User: The target is a phosphoesterase from Bacillota: MTDSHRSGPESQPPGVSQIIIGVIADTHIPTRARTVPTPVLETFARVNLVIHAGDLTELEVLDELSRLAPVVAVAGNMDSWEVRRKLGETRLLELEGFRIGVLHGHGGYGGVEARVLAAFPEAHCIVFGHTHAPYCERHGGVLLFNPGSPTDRRRQPRASYGLLHLGREIRGEIRYLDGGD

The starting nanobody, numbered sequentially, is: QVQLQESGGGLVQAGGSLRLSCAASEHTSNILALGWFRQAPGKEREFVAAINLVLDTTYYADSVKGRFTISRDNAKRTQYLQMSSLKPEDTAVYYCAAGSLFNPGGDEGYYDYWGQGTQVTVSS

Modelled complex:
């Protein structure tokens, strides 16, 4: 292990330009909400890229998000055949040396973590949805990231969305929405 | 499918300026790069400029560097090519393009959607 050298007190961090990615999934518009919640839109107006990990379920969600930042999206199990054909079900992004896999995570046998890992064996981060449960953990060096749902929290105490911070490594952040209080 | 429509072409005198616009007619999700290419009569289509939408990094062919500027307006889902100090050699049909790959190359193969083209004619 090699220690970093610092030349002075409180050395400046490296001049790091970060990519910040807004992450959202399981919006289920219009069945669970009319629109993406305003706090999410306000946050995503300041990101470099938005990822939607499926179950939109109407394409107009992507129109709304695309006015804020470029959008990458995959289809989920509740999305129509036309949406699935337009978006596809998986996407691999290569951004500044990072490989980020995106899929909804539905289908198949076994636990979701094993399935998403198998789908993207060389990813540094895998973004998924489906469970409506926020998740942000590393498995063998791969960050598994589920933002939860901003509109359909199911059994979660609060609705949620996410951010990914691409710097020296990928760091995930789950952001929670208040339930009306 | 995504359709791109250029506008703003026309006739201009050498030394003049034009701004080309390119608007998308439908959803543009999964688009990470925008570009402009041009084709002069009897020549192959060549790269002009590109922008990486994630980093806002711009790239230019050497022949236009310093004279042309690519930009975009997310709210309007429109990209622009501002052309200044135009030369007769800039006479061509200009095409806008959009692609799903992060690194916008000067190779046409990086772009999945193309406009119909707009004529720019620079008179001496």

Advisor: All structures and binding outcomes here are predictions, not measurements.

User: Which direction does binding move with I31K and L55V? Binder I31 grazes target P70 and V71, while L55 rests against target I19 and E96.

Advisor: Sharply downward, by prediction. No reliable binding arrangement emerges, so contacts cannot explain why. The starting design remains the reference, our best so far.

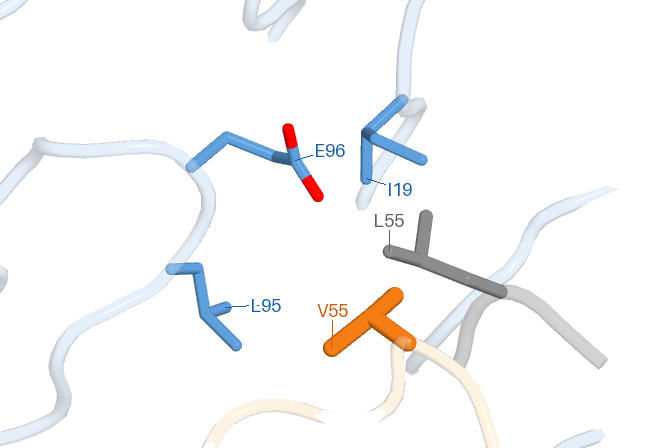
L55V near target I19, L95 and E96, with the old side chain gray, the new orange and the target blue. These views use one predicted model apiece and draw its polar contacts as dashes; the discussion ignores those that don't recur across predictions.

User: Should I expect S29Y and S100G to leave binding intact? S29, in CDR1, touches target L62; the backbone of S100, in CDR3, hydrogen-bonds to target R91.

Advisor: Expect better binding; this becomes the reference. The binder shifts and G100 loses that bond, but Y29 meets target L59, L62 and L87 and hydrogen-bonds to D63. Its ring plausibly covers these helical leucines better than serine can.

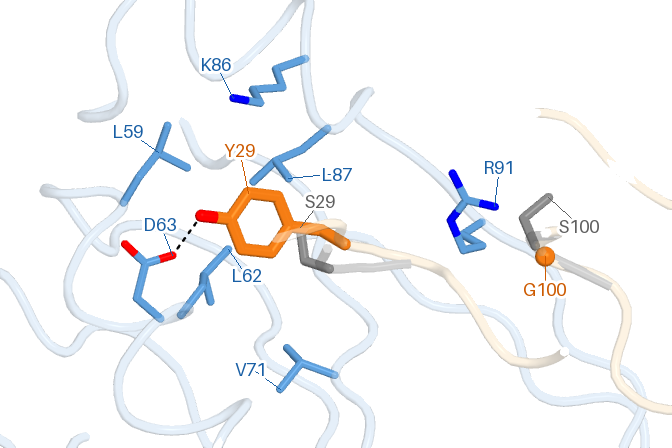
S29Y and S100G with target L59, L62, D63, L87 and R91.

User: Following N30D, L53K and F102N, how does binding compare? N30 hydrogen-bonds to target V71, A73 and R91, L53 touches target P70, and F102 covers target I19 and E94 through E96.

Advisor: It is predicted to be far worse. In a shifted pose, D30 loses those bonds, K53 retains P70 and N102 keeps only E94. The lost bonds and packing may both matter.

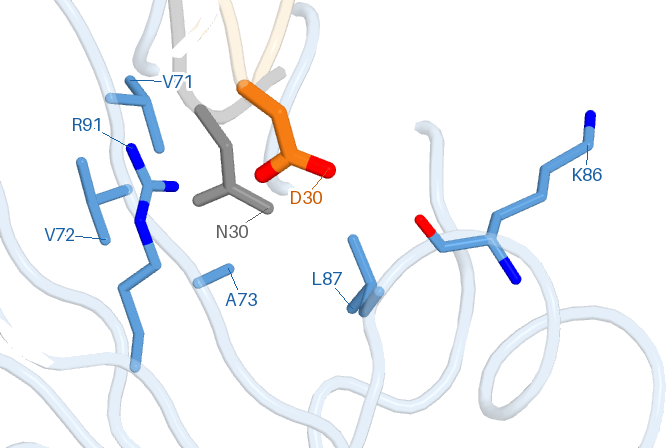
N30D beside target V71, A73 and R91.

User: Do F102K and N103Y make the association less stable? F102 covers that same patch; N103 has no lasting contact.

Advisor: No, computed stability is about the same, and the reference stays. The binder shifts, K102 forms a salt bridge with target E94, and binder L101 and Y103 bond to E94 backbone to backbone, perhaps offsetting the lost ring.

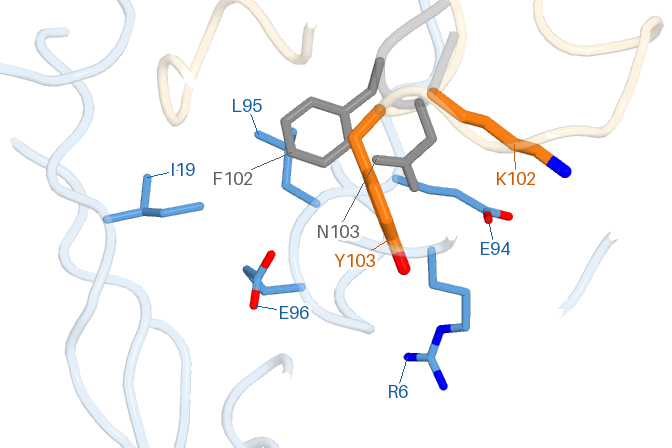
F102K and N103Y near target I19, E94, L95 and E96.

User: So if I introduce L32W, L53W and V54S, does binding go down? The originals touch target V72, P70 and the N48–L49 pair, respectively.

Advisor: Yes, predicted binding drops steeply, with no convincing placement. Two tryptophans may crowd the interface while serine removes nonpolar surface.

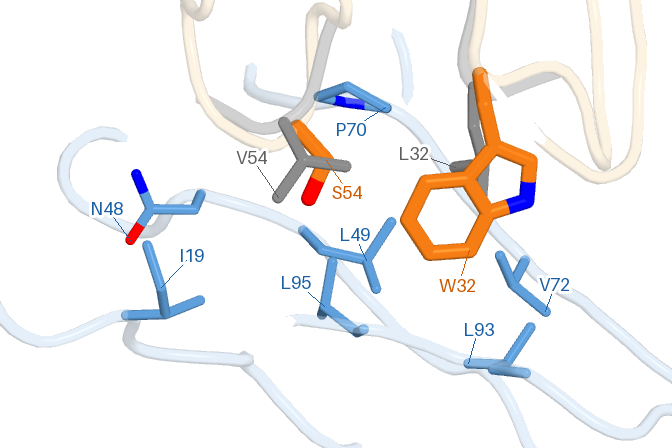
V54S and L32W with target N48, L49, P70 and V72.

User: Is it correct that G100S with F102K outperforms the reference? G100 has no stable partner; F102 lies against the patch around target L95.

Advisor: No, predicted binding is on par, so neither is kept. Neither new residue holds a contact, but binder V54 gains target I19 and L101 gains target R91. The phenylalanine seems dispensable here.

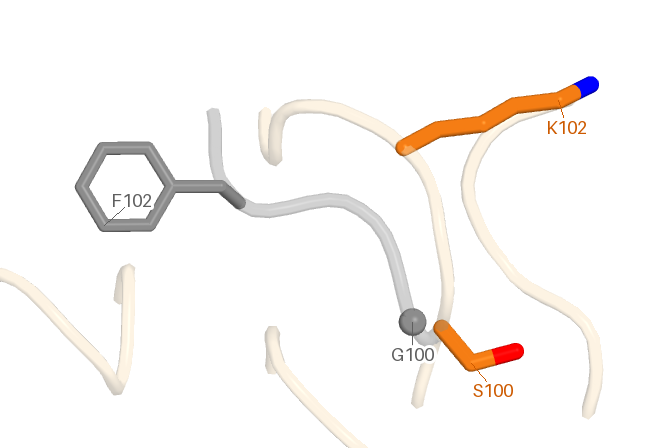
F102K and G100S, with the old binder superimposed on the new pose.

User: Which way does binding move with Y29S, T57R and E108P? Y29 engages the target's helical leucines and D63; the others lack regular partners.

Advisor: Far downward, in the prediction. The binder shifts, and S29 only brushes the target. R57 gains a salt bridge with target E96, apparently too little to replace the tyrosine, though the proline could also hurt.

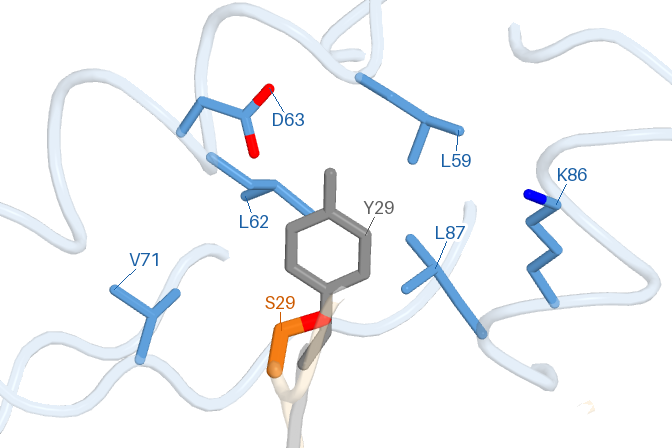
Y29S among target L59, L62, D63 and L87.

User: Should I expect Y29H, N30D and G100S to alter binding? Y29 sits on those leucines, N30 bonds to target V71, A73 and R91, and G100 is unengaged.

Advisor: Yes, predicted binding improves, making this the reference. H29 touches target L87 and hydrogen-bonds to K86's backbone. D30 keeps the V71 backbone bond and forms a salt bridge with R91, which S100's backbone also binds. Charge pairing probably helps, although this round isolates no single change.

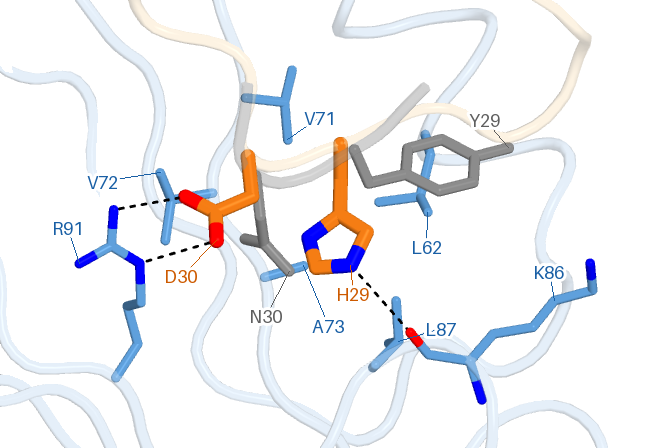
Y29H and N30D with target V71, K86, L87 and R91.

User: Following D30N, F102K and N103Y, how does the binder compare? D30 holds target V71 and R91, F102 covers target I19, L95 and E96, and N103 is unengaged.

Advisor: It is predicted to bind far worse. The pose moves, K102 disengages and Y103 skims E96. N30 bonds to target A73 but loses the salt bridge, a likely cost.

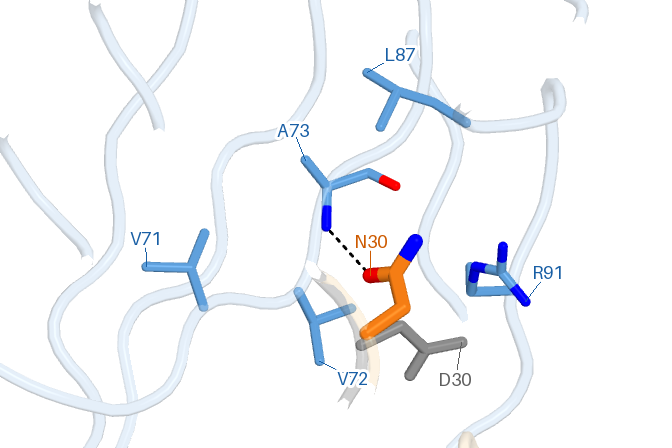
D30N near target V71, A73 and R91.

User: Do V54T, L55S and F102W destabilize the association? All three originals touch target I19, and V54 also holds target N48.

Advisor: Yes, the modelled association is much less stable, with no dependable geometry. A more polar CDR2 may suit I19 poorly, and tryptophan may not fit.

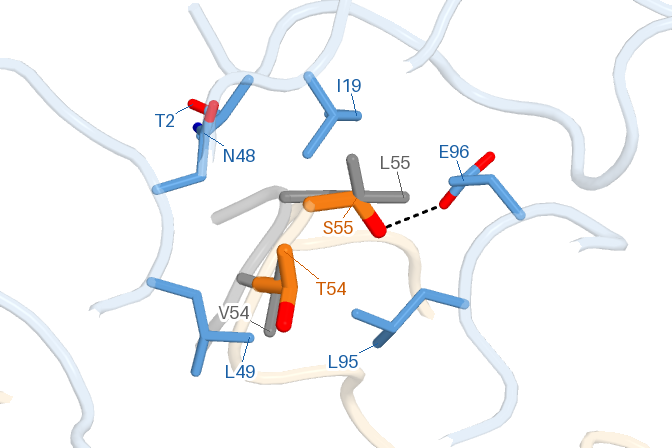
V54T and L55S beside target I19, N48 and L49.

User: If I introduce H29S, L53W and V54I, does binding fall? H29 contacts target K86 and L87, L53 target P70, and V54 target I19 and N48.

Advisor: Yes, computed binding falls greatly, and the binder's placement is uncertain. Losing histidine's reach or enlarging CDR2 side chains could be responsible.

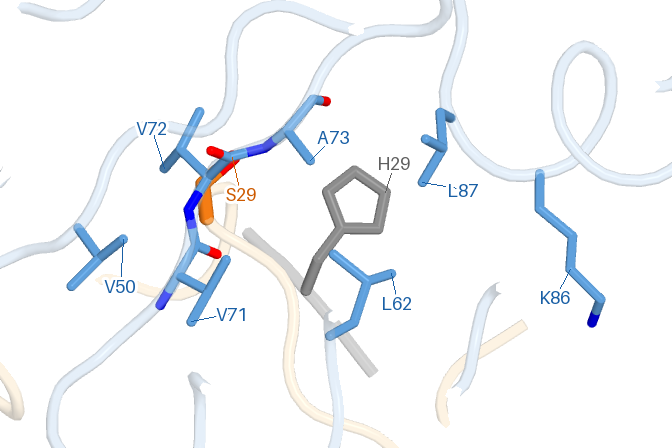
H29S, overlaid on the earlier pose, near target L62, K86 and L87.

User: Is it correct that H27K, V54S and F102H beat the reference? H27 contacts target L59, E60 and D63; V54 and F102 share target I19.

Advisor: No, the variant is predicted to underperform badly. Without a trustworthy complex, reduced packing around I19 is only a guess.

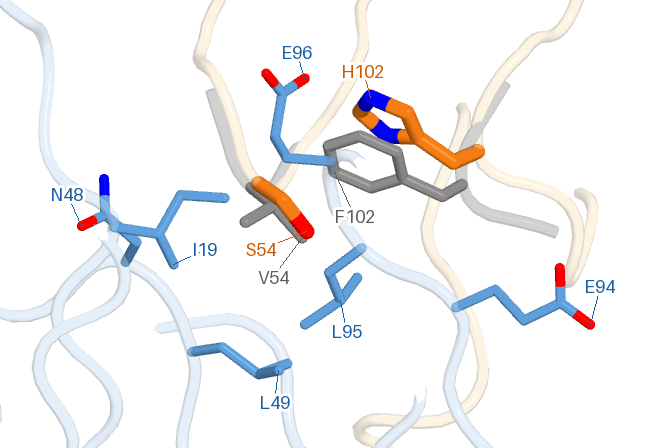
F102H and V54S, overlaid on the earlier pose, near target I19, N48 and L95.

User: Which direction does binding take with L32W and S100D? L32 lightly touches target L49, P70, V72, R91 and L93; S100 bonds to target R91.

Advisor: Steeply downward, as modelled, with no settled arrangement. Tryptophan may be too bulky, though aspartate could contribute.

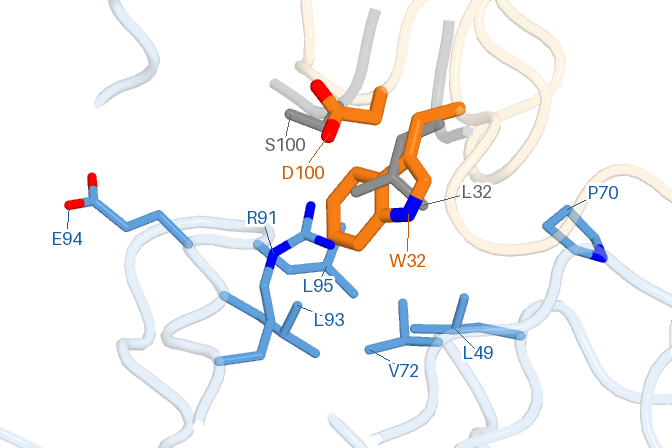
L32W and S100D with target L49, V72, R91 and L93.

User: Should I expect T28S, L32I and F102L to leave binding intact? T28 grazes target D63, L32 skims the target's V72 patch, and F102 covers its L95 patch.

Advisor: Expect much weaker binding, despite the conservative chemistry. No credible structure emerges to explain it.

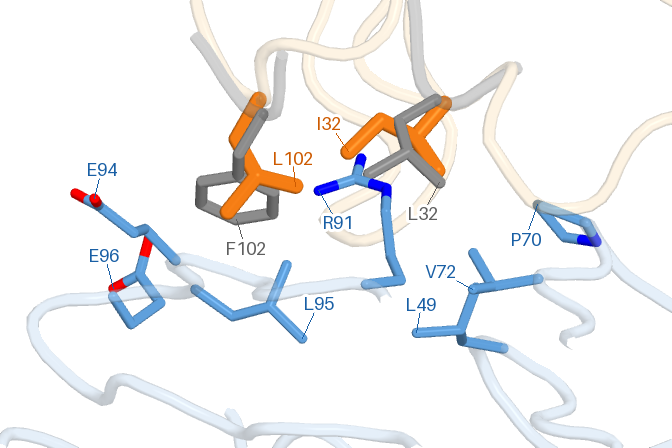
F102L and L32I, overlaid on the earlier pose, near target V72 and L95.

User: Following T28G, L32F and L53A, how does binding compare? T28 and L32 make those light contacts, and L53 leans on target P70.

Advisor: It is predicted to be far worse. F32 presses against target L49, P70 and V72, but A53 scarcely reaches P70, and binder H27 and D30 lose contacts. The larger ring may unsettle CDR1.

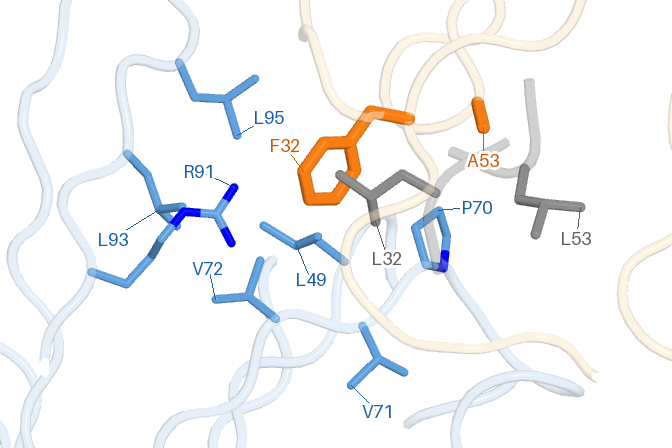
L32F and L53A beside target L49, P70 and V72.

User: Do I31Y, V54M and L55F make the association less stable? I31 brushes target P70 and V71; V54 and L55 meet target I19.

Advisor: Yes, much less stable by prediction, with no clear docking position. All three side chains grow, so crowding is plausible.

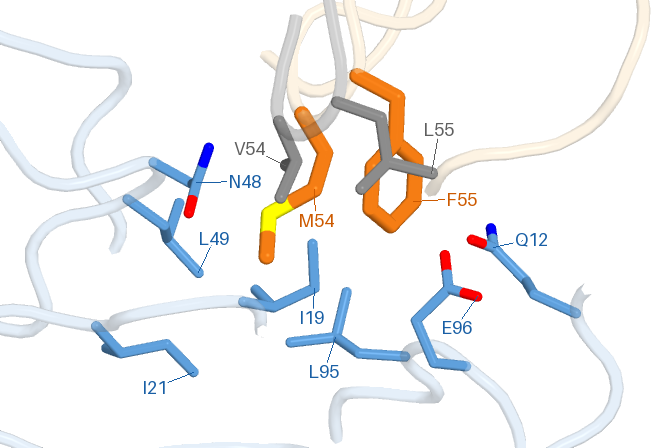
V54M and L55F near target I19, N48 and L95.

User: So with D30N and N103Y, does binding go down? D30 pairs with target R91; N103 has no steady partner.

Advisor: Yes, predicted binding drops sharply. N30 and Y103 bond to the backbones of target A73 and E96, but the salt bridge disappears and binder H27 loosens. Since N103Y is tolerated alongside F102K in round four, the lost charge is the likelier cause.

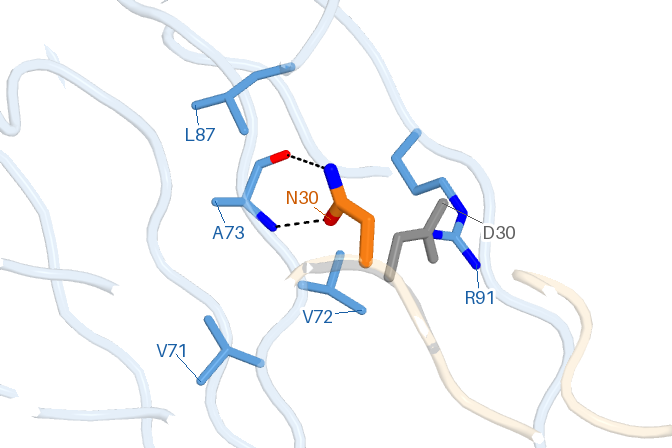
D30N with target V71, A73 and R91.

User: Is it correct that H27R, D30Q and F102L outperform the reference? H27 contacts target L59, E60 and D63, D30 target V71 and R91, and F102 target I19, L95 and E96.

Advisor: No, computed binding is far weaker. R27 gains salt bridges with E60 and D63, but Q30 loses R91, L102 keeps only L95, and binder H29 releases target K86 and L87. These losses apparently outweigh the new charge pairs.

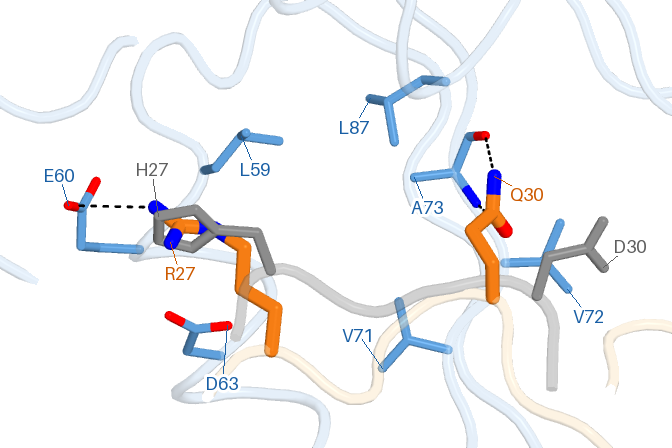
H27R and D30Q with target E60, D63, V71 and A73.

User: Which design is best overall, and what does this target want?

Advisor: The round-eight design, carrying S29H and N30D relative to the start, is predicted to bind far better than the original: QVQLQESGGGLVQAGGSLRLSCAASEHTHDILALGWFRQAPGKEREFVAAINLVLDTTYYADSVKGRFTISRDNAKRTQYLQMSSLKPEDTAVYYCAAGSLFNPGGDEGYYDYWGQGTQVTVSS

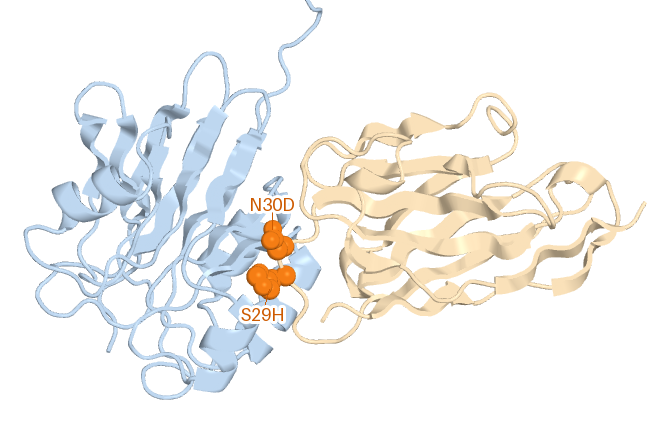
The final complex, with the target pale blue, the binder pale orange and side chains differing from the start as orange spheres.

The predictions favor a well-anchored CDR1: aspartate at 30 pairing with target R91 while its backbone bonds to V71, histidine or tyrosine at 29 reaching target L87, and H27 against the target helix bearing D63. Binder R77 also pairs with D63, and S100's backbone holds R91.

They also favor moderately sized nonpolar residues at binder positions 32 and 53 to 55, facing target V72, P70 and I19. Phenylalanine suits 102, though lysine is tolerated in an earlier reference. They discourage serine at 29, removing D30's charge, and bulkier or more polar residues along the nonpolar patch. Because the changes come in groups, each preference remains an inference.